Side-chain swaps in an antibody Fv against a hookworm K+ channel tetramerization domain protein

The target was a K+ channel tetramerization domain protein from Ancylostoma caninum, or possibly one domain of it. Its sequence was: MSDIVVLNVGGKKFFTTVDTLTSAKPEEHTYFTFLDYSKGEIFIDRDPAVFNYTLNFLRESRVIIPADMFTRELILDDARFYGLKKFTRMLEWAMGLQGYQVIDVMDPICQHHYLAHDK

The site spanned several helices and adjoining loops, which offered aromatic side chains and accessible backbone. The starting antibody Fv was: VH: QVQLVQSGAEVKKPGSSVKVSCKASGGSIRSIINSWVRQAPGQGLEWMGSINLRIGLINYAQKFQGRVTITADESTSTAYMELSSLRSEDTAVYYCARISLNTSSHWGQGTLVTVSS VL: DIQMTQSPSSVSASVGDRVTITCRASQGDGNWFNWYQQKPGKAPKLLIYANTNLESGVPSRFSGSGSGTDFTLTISSLQPEDFATYYCQQLGYTQTFGQGTKVEIK

The two are predicted to dock like this:
């Protein structure tokens, strides 16, 4: 059982577990793997507006992102800051796609499409 | 407050090995990254490797790959760094450190290892 | 392993001067830098963590900035106790340090 942790992102509190933050296996060496969790509440000086997408991706290794391009830019900015390299790659590819997108790092077919660099 | 206490200074011959210990008090070694850094006389800081017990990950600097082994014993809250095939250029102060992105780095007092014939 | 280029290697400065130290990573593997101060015979002391955050007890004349592969430590008004060697550290797959910058009295 993992300890409960409180993330204070720009004044908004998010409750999760250390395992959620650190066990998204396809992602390694993220911001969250470099935190000292012995200090209780952790303050992150960033806008919380789209943090839920990053957190849900860490929870499930998948997340649904909205069609709105502005919101996708905000999510991508967070993914880059938190060092979620696979999520970032998939978000970058999805920026050119219309409609809602499901990002699932563990789905070989989806991963192949999102990680392909060719036409 | 977390304190890191390292084993004492050692004098070693070329070709031998040294194992430096780093005991943590006031906190668990599982909740943070334990890193090993050395500093030769008059030189800068050189990262050797780290162990992150929470995610089961050990990384070594390429320069030390094959010569360094980093381990930890959670029951005694002690991390270890072993360096083999010692050379004179391995003469340095060896530090253990807790390094993080959300505050507080804690460094051991350093362990002088002298390699001479 | 990534390479870290820290510049300058030394700075000769007077009390009250503004000092700027830069670090460049050879690739953008990690996006987070720590900065340390080290005085002779002592272990390094953390100044700035995660690019811009000031460690508790560190004077506000120290600041960090930058993103991607380029990061800067600034001392806005150098004080006598600031003569020391400074190191950046990039955190990622490796935890590479810059070569150091010695700040000394002019």

Binder residues carry the prefix H: (heavy chain) or L: (light chain) and are numbered sequentially along each chain; unprefixed residues belong to the target. At the start, H:I33, H:L101, L:W32 and L:L91 surrounded F34, while CDR-H3 hydrogen-bonded to the backbone of F34 and D36. Every structure and binding effect described here was predicted by computation, and none was measured.

1. The swap H:R54→K replaced a CDR-H2 arginine that lay against V18 and T22. Predicted affinity was about the same, and the starting design remained the current lead. The lysine kept V18 and formed a salt bridge with D3 in place of the T22 contact, apparently an even exchange.

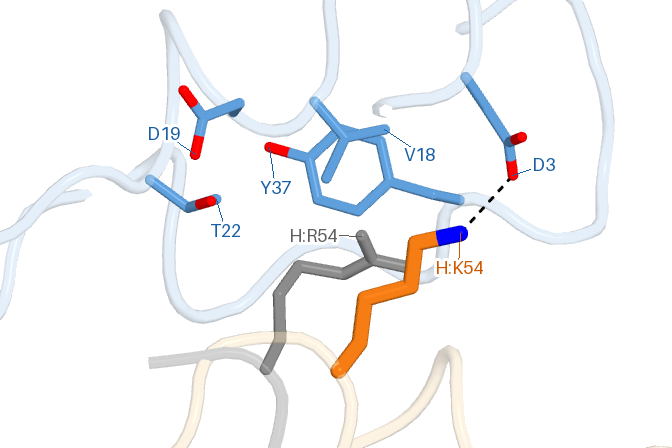
H:R54→K beside D3, V18, D19 and T22, with the old side chain in gray, the new one in orange and target residues in blue. These views use one predicted model apiece and draw its polar contacts as dashes; the discussion ignores those that don't recur across predictions.

2. In CDR-L1, L:G30→Y put a ring where glycine had only grazed K85. By the model, this variant was about as likely to bind as the current lead, and it was set aside. The tyrosine rested on R80, G83 and K85, suggesting that this patch had room for bulk but offered little reward for it.

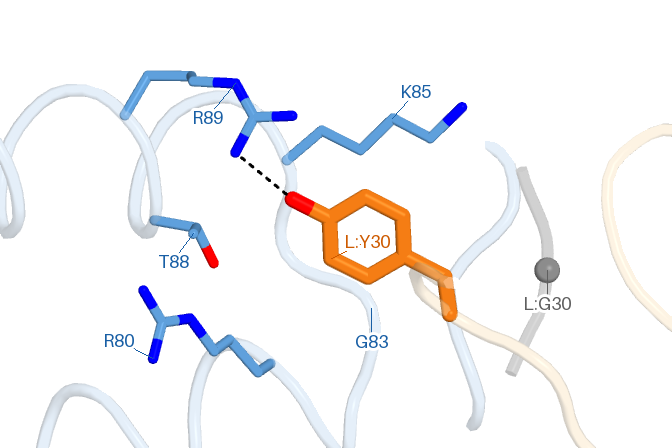
L:G30→Y with R80, G83 and K85.

3. This variant paired H:I55→L in CDR-H2 with H:N102→Q in CDR-H3. The isoleucine had touched T22 and T33; the asparagine had contacted L35, D36 and I42 and hydrogen-bonded to the D36 backbone. Predicted binding held level, and neither swap was kept. Leucine met the same partners, and glutamine retained L35, I42 and the backbone bond, so both probably preserved the relevant chemistry.

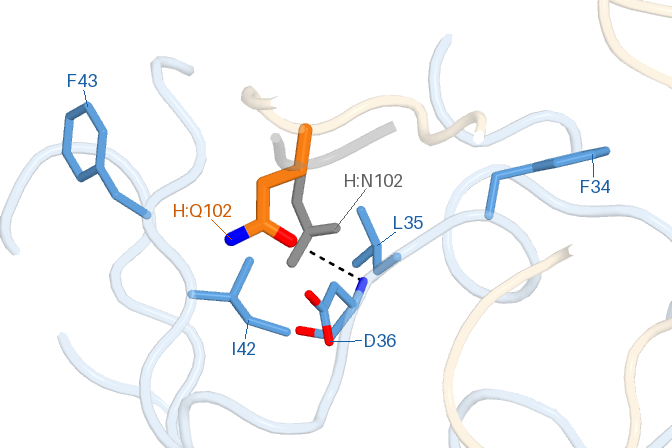
H:N102→Q with L35, D36 and I42.

4. H:I33→M changed a CDR-H1 residue that sat against F34. The swap was predicted to improve binding, and the variant became the current lead. Methionine still contacted F34, now joined by L:Q95, and H:S31 gained a backbone-to-backbone hydrogen bond with Y37, although H:R54 left T22. The flexible, unbranched side chain may have let the neighboring loops settle more closely around the target.

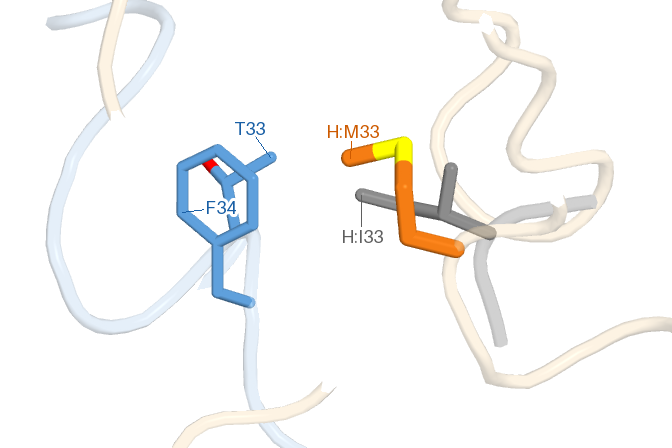
H:I33→M with T33 and F34.

5. In CDR-H2, H:N52→K lengthened a residue that made only marginal contact with T33 in the current lead. Predicted affinity was essentially unchanged, and the variant was not adopted. Lysine hydrogen-bonded to the backbone of T33 and L35, while H:I55 lost T33. The cost of removing water from a charged group may have offset the new bonds.

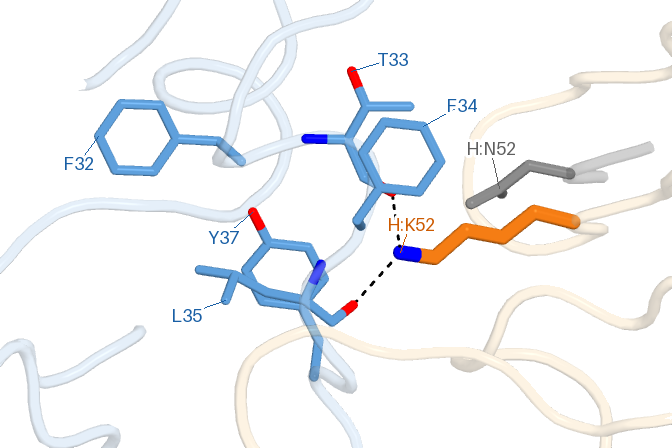
H:N52→K with T33, L35 and Y37.

6. L:N51→Y replaced a CDR-L2 asparagine that scarcely reached F81. The model indicated no clear change in binding, so the current lead stood. Tyrosine settled against F81, but this aromatic contact was perhaps too peripheral to matter.

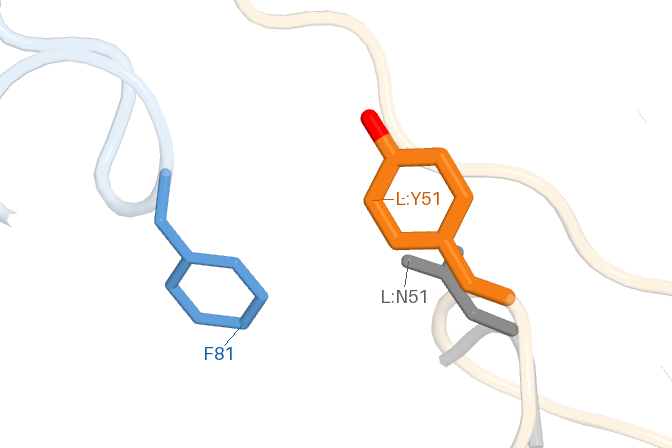
L:N51→Y with F81.

7. H:N102→L was combined with L:D29→E in CDR-L1. The asparagine had bonded to the D36 backbone amid L35, D36 and I42, and the aspartate had formed a salt bridge with R89. Predicted affinity decreased sharply, and both swaps were dropped. Leucine touched Y31 and L35 without the backbone bond, and H:T103 lost its hold on D36. H:S100 gained a bond to the F34 backbone, while L:E29 traded the salt bridge for a hydrogen bond from its backbone to K85. Removing the amide that glutamine had preserved in variant 3 was a plausible cause, though neither swap was tested alone.

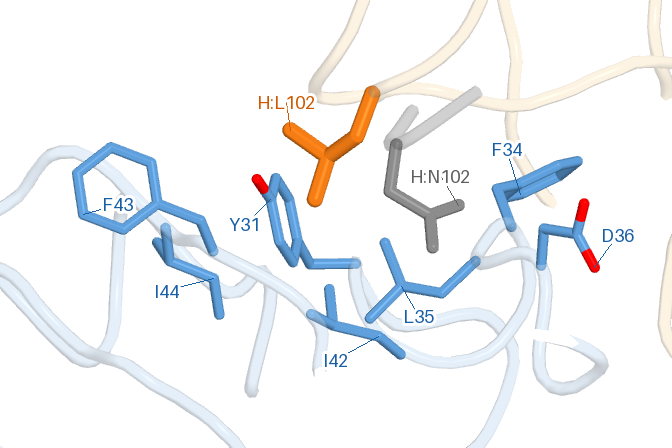
H:N102→L with Y31, L35, D36 and I42.

8. H:S100→G in CDR-H3 accompanied L:G92→N in CDR-L3. The serine had lightly touched F34 and D36, and the glycine had brushed H29 and F34. The pair was predicted to impair binding and was discarded. L:N92 hydrogen-bonded to K85 and H:S31 to D36, but H:G100 only skimmed F34, and H:T103 lost its bond to D36. Glycine may have loosened CDR-H3, although this variant could not separate the swaps.

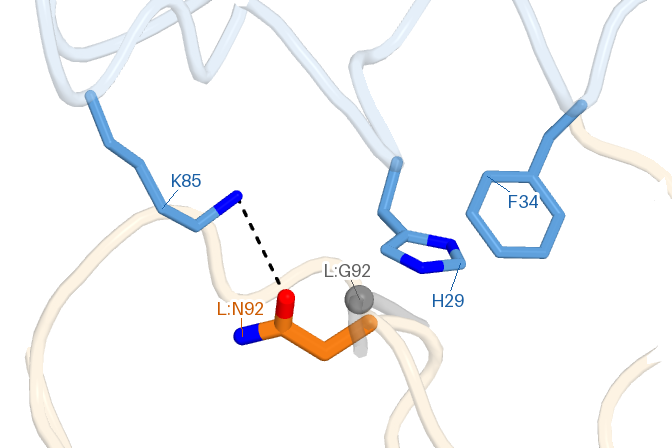
L:G92→N with H29, F34 and K85.

9. H:S31→Y in CDR-H1 was tried together with H:N52→K. The serine had lain against Y37 and shared a backbone hydrogen bond with it, while the asparagine just reached T33. Together they were predicted to boost binding, and this variant became the current lead. H:Y31 kept the Y37 interactions, added contact with D3 and S38, and hydrogen-bonded to D3. H:K52 bonded to the T33 and L35 backbone and leaned on Y37, while H:I55 lost T33 and H:L57 eased off H29. Because the lysine alone had been neutral, the gain probably required the tyrosine's broader surface, either by itself or in cooperation with lysine around Y37.

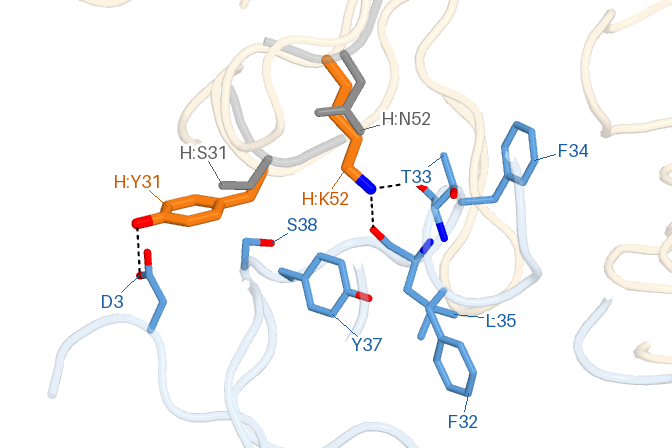
H:S31→Y and H:N52→K with D3, T33, L35, Y37 and S38.

10. H:R54→K and H:L57→G both altered CDR-H2. The arginine by now formed salt bridges with D3 and D19 and touched V18; the leucine had glancing contact with H29 and T33. By the model, the variant was less likely to bind, and it was not kept. Neither new residue engaged the target consistently, and H:Y31 gained V18 but lost S38 and its backbone bond with Y37. Since the lysine had been tolerated in the starting design, suspicion fell on glycine destabilizing the loop, though the surroundings had changed since then.

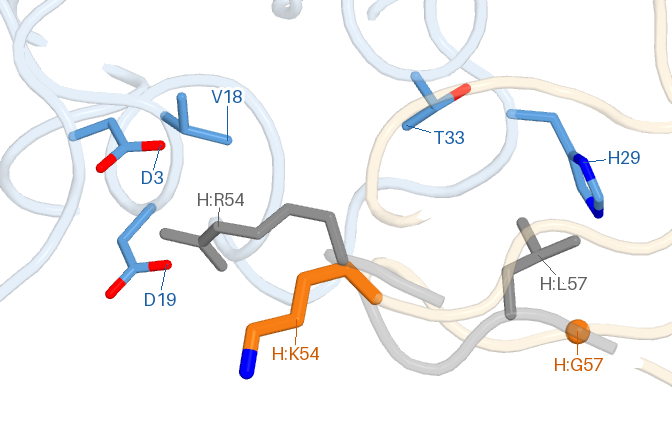
H:R54→K and H:L57→G with D3, V18, D19, H29 and T33.

11. H:S100→G was next made alone, removing the side chain of a residue in faint contact with F34 and D36. Predicted affinity decreased, so serine stayed. Glycine still grazed F34, but the hydrogen bond from H:T103 to D36 disappeared, as in variant 8. The serine therefore seemed to matter more for shaping CDR-H3 than for touching the target.

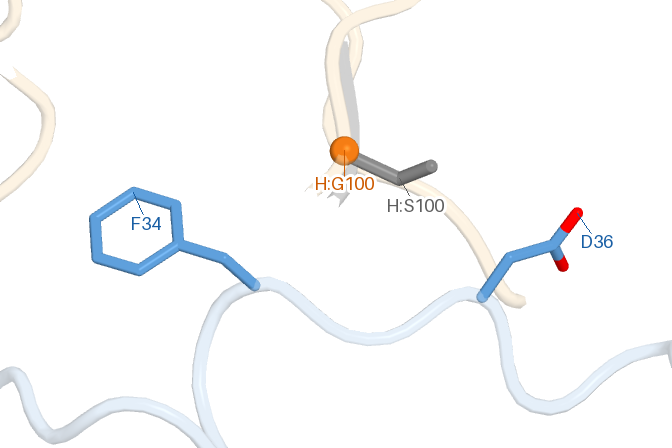
H:S100→G with F34 and D36.

12. H:R54→L placed a hydrophobic residue where arginine had paired with D3 and D19 and rested on V18. The effect on predicted binding was negligible, and the current lead was retained. Leucine contacted V18 and Y37, while H:Y31 lost its interactions with D3. The salt bridges may have been worth little, as is common near solvent, or the new nonpolar contact may have compensated.

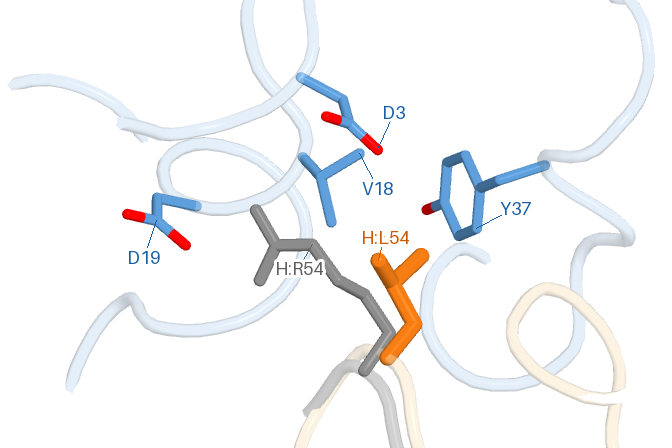
H:R54→L with D3, V18, D19 and Y37.

13. H:I55→F and H:S100→P replaced an isoleucine lying on T22 and the serine that skimmed F34 and D36. The combination was predicted to diminish binding greatly and was rejected. Phenylalanine reached T22 and T33 and proline met D36, but H:Y31 lost D3 and its backbone bond with Y37. Proline may have distorted CDR-H3, or the larger ring may have displaced the binder; the contacts could not distinguish these explanations.

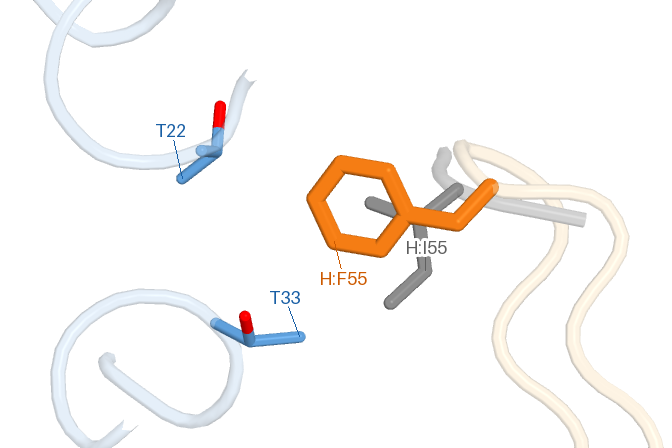
H:I55→F with T22 and T33, the old binder superimposed on the new pose.

14. H:Y31→H was paired with H:T103→I in CDR-H3. The tyrosine had engaged D3, Y37 and S38, and the threonine had touched D36 and K39 and hydrogen-bonded to D36. These swaps were predicted to impair binding and were not carried forward. Histidine kept Y37 and S38 but lost D3 and the Y37 backbone bond; isoleucine kept its neighbors but had no hydroxyl to offer D36. H:I32 also left D36. The lost hydrogen bonds likely outweighed a new salt bridge from H:R98 to D36, though either swap could have been responsible.

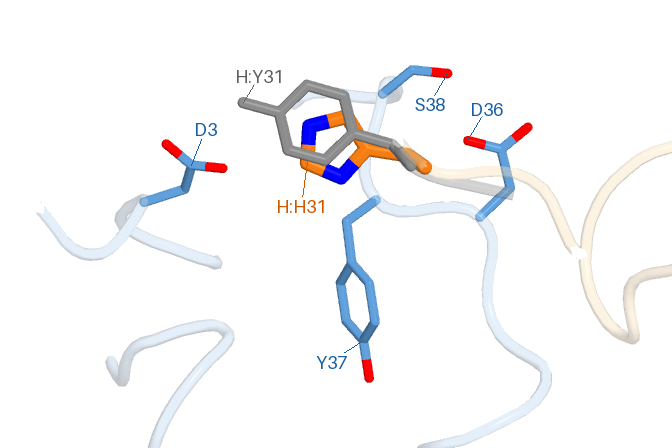
H:Y31→H with D3, D36, Y37 and S38.

15. H:I32→V trimmed a CDR-H1 residue next to D36, and L:N31→D added charge at a CDR-L1 position with no consistent target contact. Predicted affinity stayed about level, leaving the current lead in place. Valine still touched D36, and the aspartate formed a salt bridge with K85. That gain may have balanced the accompanying loss of the H:T103 bond to D36.

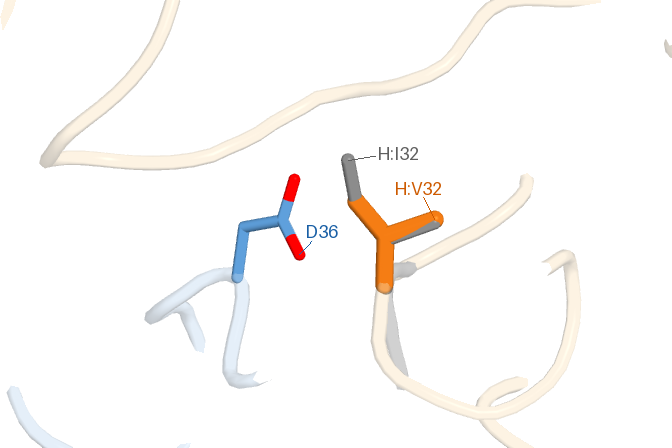
H:I32→V with D36.

16. H:L101→F enlarged a CDR-H3 residue that nestled against Y31 and F34 and shared a backbone hydrogen bond with F34. The variant was about as likely to bind, by the model, and was not adopted. Phenylalanine reproduced those interactions, while H:I99 replaced L:Q95 as a neighbor of F34. Either hydrophobic side chain appeared to suit this aromatic patch.

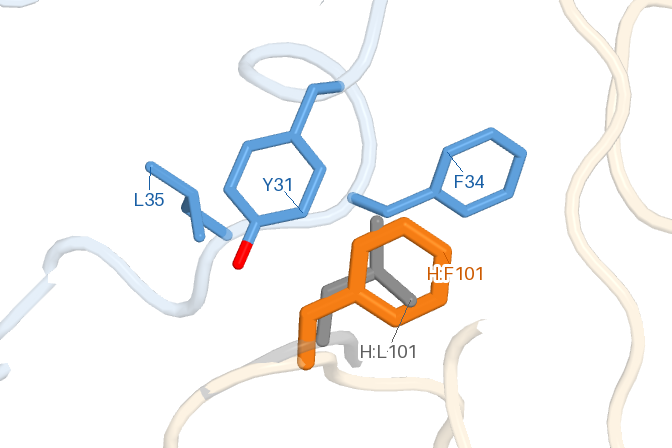
H:L101→F with Y31, F34 and L35.

17. H:I55→L was combined with L:Y93→S in CDR-L3, at positions touching T22 and H29, respectively. No appreciable change in binding was predicted, and neither swap was kept. Leucine contacted T22 and T33, and serine still reached H29, suggesting that the aromatic ring was dispensable there.

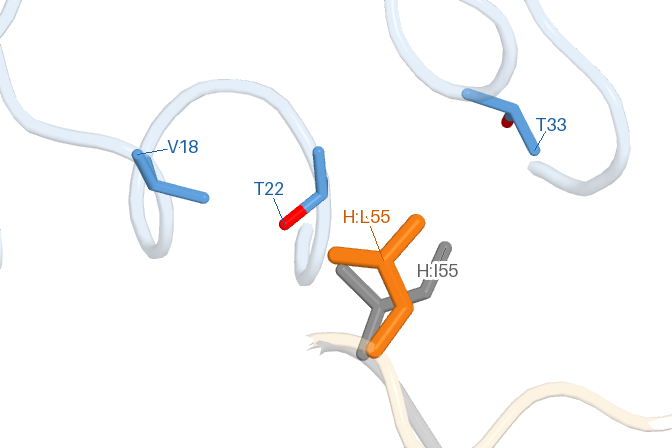
H:I55→L with V18, T22 and T33.

The best design overall was variant 9, which carried H:S31→Y, H:I33→M and H:N52→K. It was predicted to bind far better than the starting Fv, and its interface was modelled with confidence. Its sequence was: VH: QVQLVQSGAEVKKPGSSVKVSCKASGGSIRYIMNSWVRQAPGQGLEWMGSIKLRIGLINYAQKFQGRVTITADESTSTAYMELSSLRSEDTAVYYCARISLNTSSHWGQGTLVTVSS VL: DIQMTQSPSSVSASVGDRVTITCRASQGDGNWFNWYQQKPGKAPKLLIYANTNLESGVPSRFSGSGSGTDFTLTISSLQPEDFATYYCQQLGYTQTFGQGTKVEIK

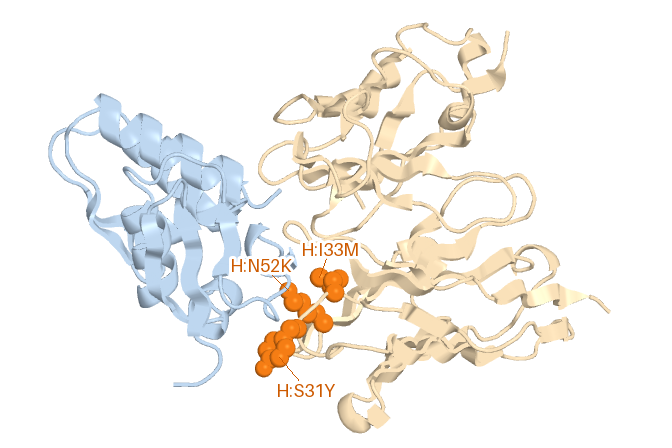
The whole final complex, with the target in pale blue, the binder in pale orange and side chains that differ from the start as orange spheres.

Taken together, the predictions favored a binder that enclosed F34 in hydrophobic side chains and hydrogen-bonded to the target backbone between T33 and Y37. Around F34, they preferred methionine to isoleucine at H:33 and accepted leucine or phenylalanine at H:101. L:W32 and L:L91 also lined this patch but were never varied. Along the backbone, they favored tyrosine at H:31 combined with lysine at H:52, and serine at H:100, probably to support CDR-H3. An amide at H:102 and threonine at H:103 appeared to suit D36, although that evidence came from paired swaps.

H:54 tolerated lysine or leucine, and added light-chain contacts with F81 or K85 brought no evident predicted gain. The clearest change to avoid was glycine at H:100. Paired swaps also cautioned against proline there, glycine at H:57, phenylalanine at H:55, histidine at H:31, and purely nonpolar side chains at H:102 or H:103, where the favored designs offered hydrogen bonds to D36.